Client: My target is a bacterial GIY-YIG nuclease family protein: MPASESGSYLLLLHLERPATLRIGALGVHALPAGYYLYAGSALGSGGLGARLGRHLRREKRRHWHIDYLLEAAEVVEVWVVRGGERRECDLARAALALPCASAPIPRFGASDCRCPAHLVHLPRRPRREEVGMGVEGYGAL

My starting nanobody is: QVQLQESGGGLVQAGGSLRLSCAVSGITGIFELMYWYRQAPGKQRELVAIITSGGKKLYADSAKGRFTISRDNTKNTVYLQMDNLKPEDTAVYYCNAEGRRSEYWGQGTQVTVSS

Consultant: All structures and binding outcomes here are computed predictions, not measurements.

Client: Gain, loss or no change from the binder replacement L58T?

Consultant: A large predicted loss, so the starting design remains our baseline. In CDR2, L58 rests against target L56, G139 and A140. The mutant cannot be placed reliably, perhaps because threonine is too short and polar for that hydrophobic patch.

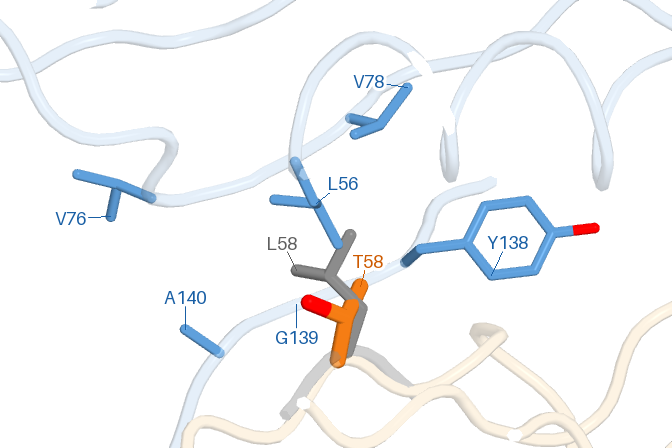
L58T overlaid on the earlier pose near target L56, G139 and A140, with the old side chain gray, the new one orange and target residues blue. Here and below, any dashes link polar atoms that lie close in one sampled model; the text goes by what most predictions agree on, which may be fewer bonds.

Client: Would ordering L33T give me a better binder than I have now?

Consultant: Yes, it is predicted to be better and becomes the baseline. In CDR1, L33 lies against target G53 and R57, which threonine only grazes. Binder E32 and E98 lose their bonds to target R57, but binder I50 now meets target G53, and binder T52 meets R57. A smaller residue may let CDR2 settle closer.

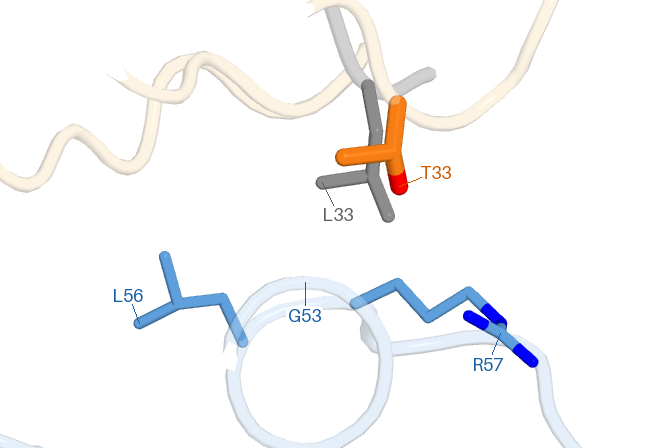
L33T beside target G53, L56 and R57.

Client: Does the nanobody bind better with E103S?

Consultant: Yes, modelled binding improves, and the replacement is kept. In CDR3, E103 only brushes target M1, and serine has no lasting contact, so the contacts don't explain the gain.

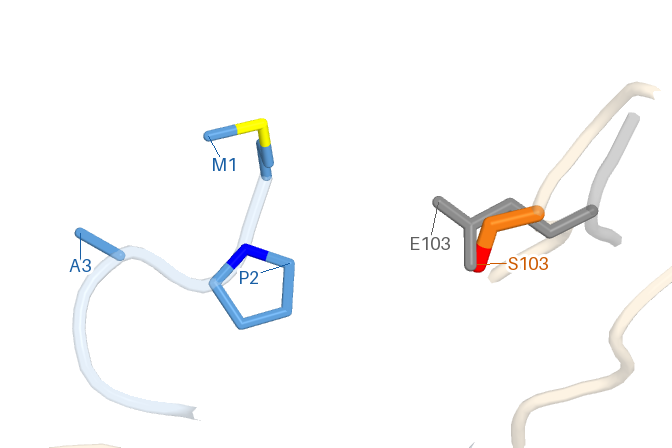
E103S near target M1, P2 and A3.

Client: Gain, loss or no change from T33Y?

Consultant: A large computed loss, so T33 stays. Threonine now sits against target G53, whereas the mutant has no dependable binding position. Glycine lets a partner approach the helix closely, probably leaving no room for a ring.

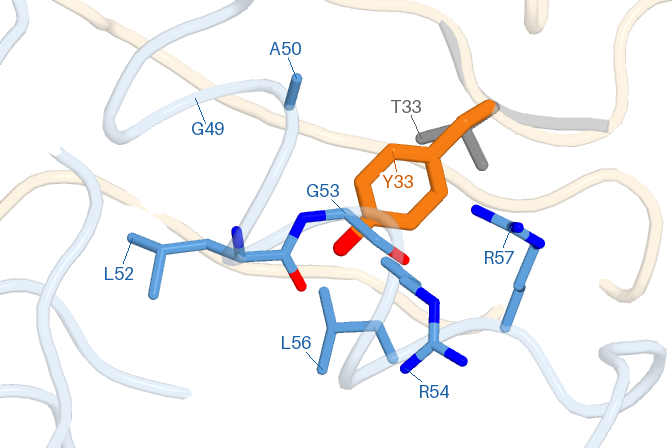
T33Y overlaid on the earlier pose near target G53, R54 and R57.

Client: Would T33S be a better one to order?

Consultant: No, it is predicted to be worse than the baseline. Serine scarcely reaches target G53, and binder D61 loses a hydrogen bond to target G137. Threonine seems to be the size that fits, with serine too small and leucine and tyrosine too large.

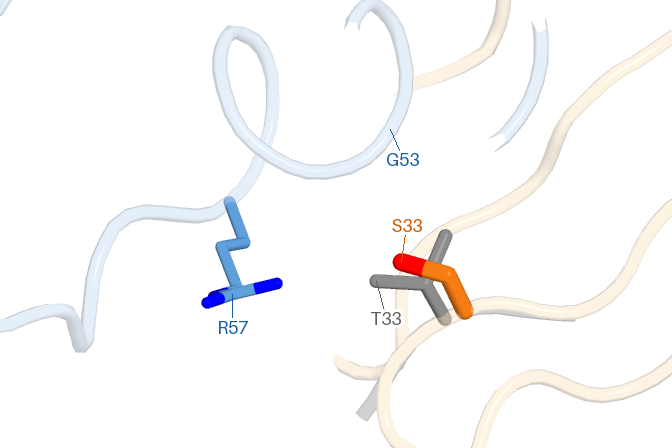
T33S beside target G53 and R57.

Client: Is binding better with I50T/L58F?

Consultant: No, it is expected to be far worse. These CDR2 residues both contact target L52 and L56 in the baseline, and the mutant finds no reliable fit. Threonine may remove hydrophobic contact while phenylalanine crowds the patch, but their effects cannot be separated.

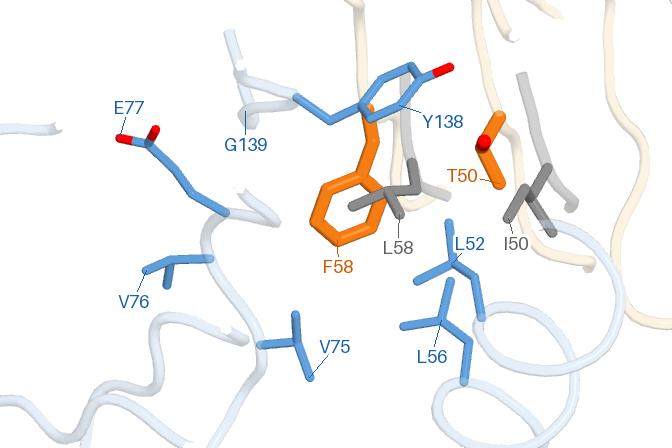
I50T/L58F near target L52, L56 and G139.

Client: Gain, loss or no change from Y35K?

Consultant: A predicted loss. In CDR1, Y35 covers target G49, A50 and G53 and hydrogen-bonds to the G49 backbone. Lysine keeps only the G49 interactions, and binder T52 and W105 lose contact with target R57 and P2, respectively. The hydrogen bond alone apparently cannot replace a broad ring against the helix.

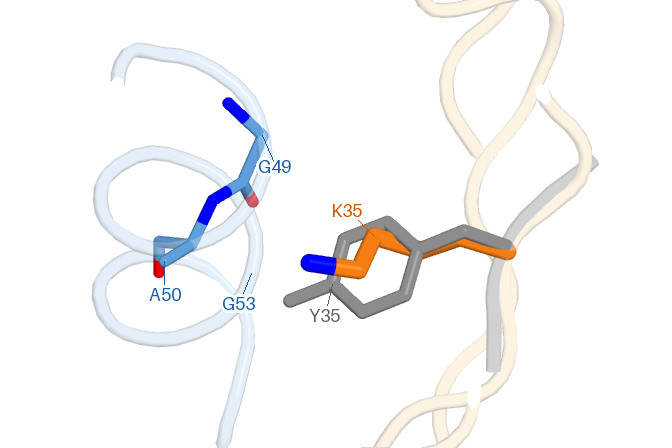
Y35K beside target G49, A50 and G53.

Client: Would ordering K57F/Y59I get me a better binder?

Consultant: No, an equivalent one by prediction, so the baseline stands. In CDR2, K57 hardly meets the target, while phenylalanine contacts target A140 and L141. Isoleucine loses tyrosine's L141 contact but keeps the backbone hydrogen bond to target G139. The gains and losses may cancel.

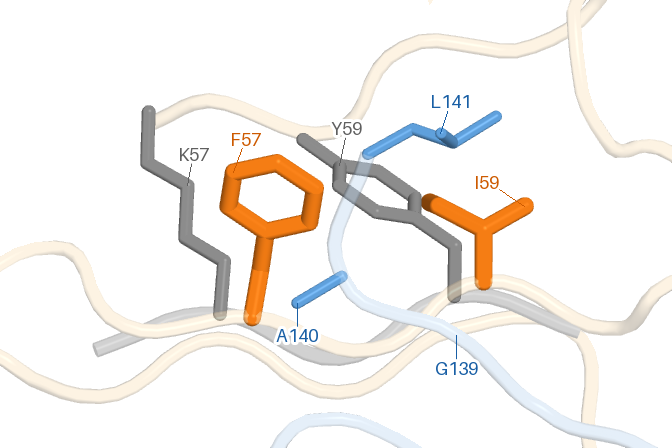
K57F/Y59I near target G139, A140 and L141.

Client: Does it bind better with K56Y/L58E?

Consultant: No, predicted binding is far worse, with no trustworthy placement. The pair removes the salt bridge from CDR2's K56 to target E74 and puts a charge on the hydrophobic patch that binder L58 covers. Either could hurt.

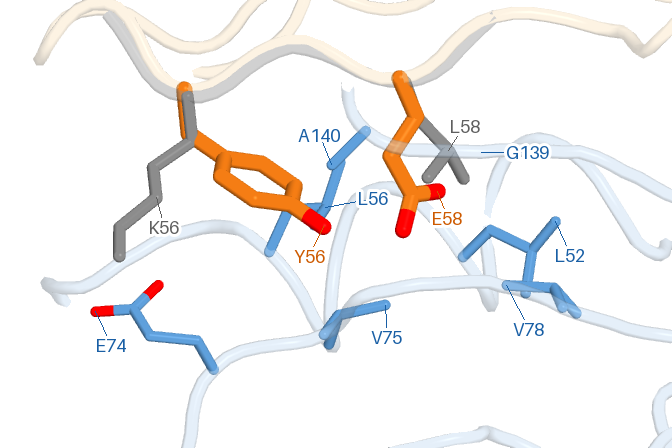
K56Y/L58E overlaid on the earlier pose near target L52, L56 and E74.

Client: Is Y35T a gain, a loss or neither?

Consultant: A modelled loss. Threonine only skims target G49. Binder Y37 picks up a hydrogen bond to that backbone, but binder I50 and T52 lose contacts along the helix. Tyrosine's ring may therefore help seat CDR2 too.

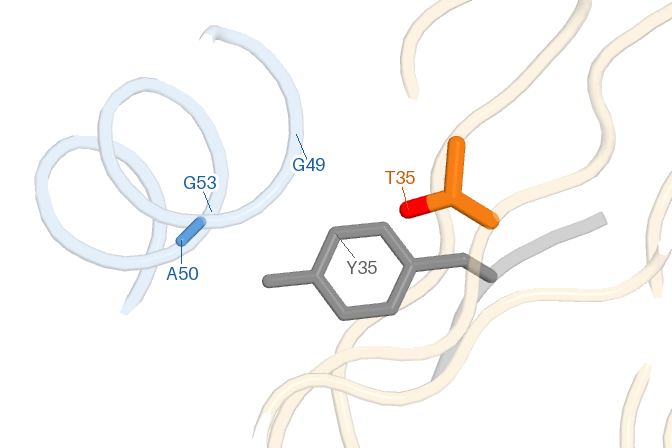
Y35T beside target G49, A50 and G53.

Client: Would I get a better binder by ordering K57I/L58Y?

Consultant: No, a far worse one is expected. Binder position 57 stays marginal, while tyrosine gives up leucine's contacts with target L56 and A140 and gains Y138. Binder Y59's backbone bond shifts from target G139 to A140. The ring may push the chains out of alignment, though neither replacement is tested alone.

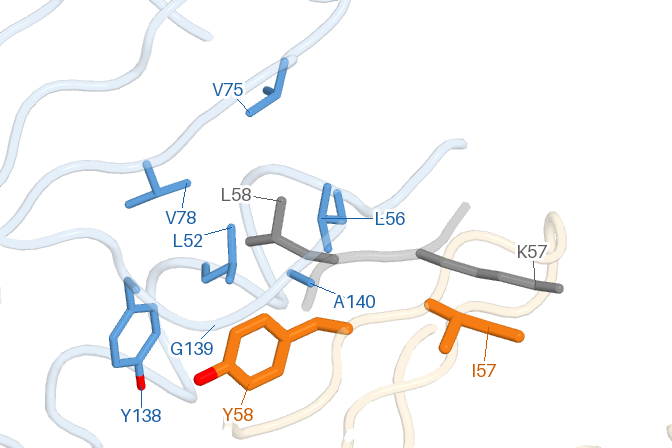
K57I/L58Y near target L52, L56, Y138 and G139.

Client: Does Y35N/T52R improve binding?

Consultant: No, it is computed to be far worse, without a credible bound arrangement. Asparagine removes the ring from the target helix. In CDR2, T52 touches target L56 and R57, where arginine would add bulk and a like charge. Both replacements could contribute.

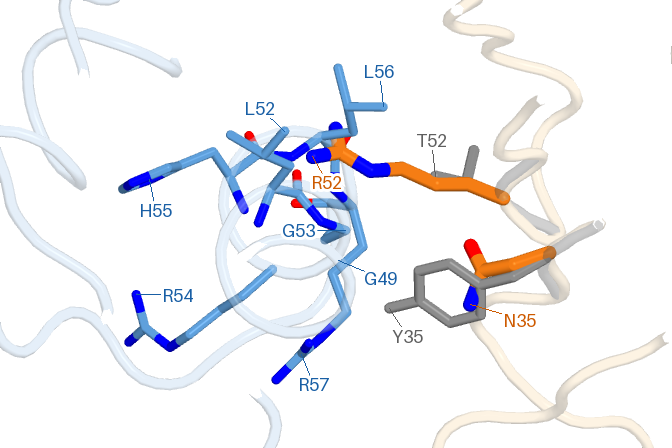
Y35N/T52R overlaid on the earlier pose near target G49, G53, L56 and R57.

Client: Gain, loss or no change from K56Y/Y59T?

Consultant: A large predicted loss. Binder Y56 hydrogen-bonds to target R58, but the E74 salt bridge is gone. Binder T59 loses tyrosine's contact with target L141, and its backbone pairs with A140 instead of G139. Binder D61 also loses its salt bridge to target R128. That suggests a slipped interface, which cannot be assigned to either replacement alone.

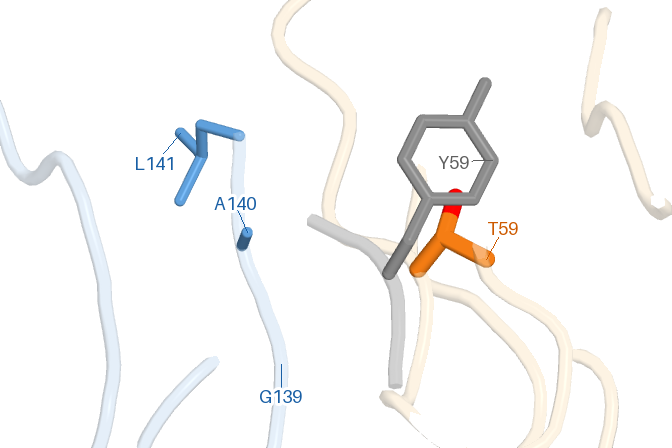
Y59T beside target G139, A140 and L141.

Client: Would ordering K56R/E98D give me a better binder?

Consultant: Yes, by prediction, and both join the baseline. Arginine keeps the salt bridge to target E74 and adds a hydrogen bond to the target L56 backbone, despite approaching the positive target R58. In CDR3, the shorter aspartate loosens contact with target A50. Arginine's added bond is a plausible cause, but it isn't isolated.

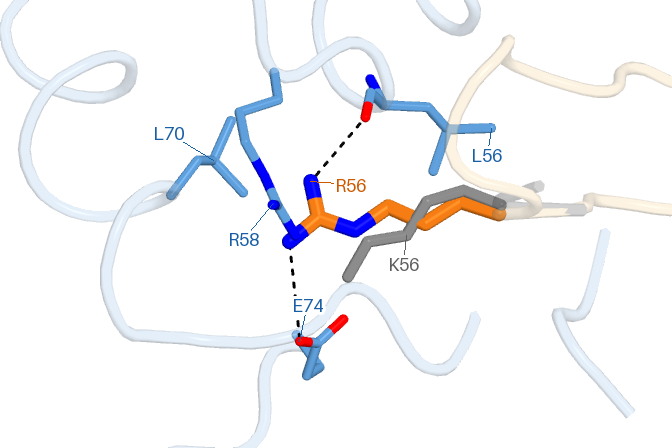
K56R near target L56, R58 and E74.

Client: Does the nanobody bind better with I30T/S102D?

Consultant: No, predicted binding is about the same, so neither is kept. These CDR1 and CDR3 positions have no persistent target contact before or after, which probably explains it, although binder Y59 loses touch with target L141.

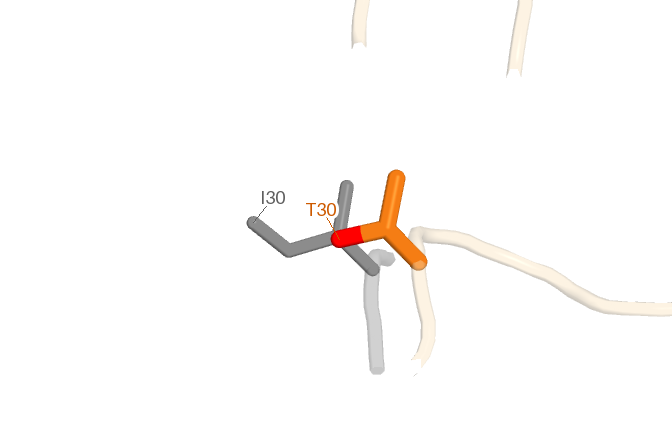
I30T, with no target residue close enough to draw.

Client: Which design is best overall?

Consultant: The L33T/K56R/E98D/E103S mutant, which has a confidently modelled interface and is predicted to bind far better than the start: QVQLQESGGGLVQAGGSLRLSCAVSGITGIFETMYWYRQAPGKQRELVAIITSGGRKLYADSAKGRFTISRDNTKNTVYLQMDNLKPEDTAVYYCNADGRRSSYWGQGTQVTVSS

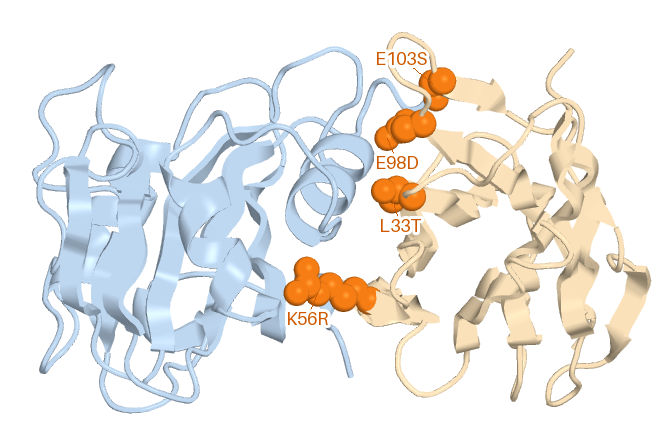
The final complex, with the target pale blue, the binder pale orange and the L33T/K56R/E98D/E103S side chains as orange spheres.

Client: What does this target want from a binder?

Consultant: The predictions favor a close fit against the target helix around G49 to L56. On the binder, that means compact threonine at 33, a tyrosine ring at 35, and aliphatic I50 and L58 over target L52 and L56, with small T52 alongside.

They also favor backbone pairing of binder Y59 and D61 with target G139 and G137, supported by framework L47 and A60 against target Y138. Two salt bridges complete the site: a positive residue at binder 56, arginine in the best design, meets target E74, and binder D61 meets target R128.

The predictions argue against enlarging or shrinking binder T33, removing the ring at 35, or shifting the backbone pairing. Above all, keep leucine at 58: every mutant that replaces it fares far worse, although only L58T does so on its own.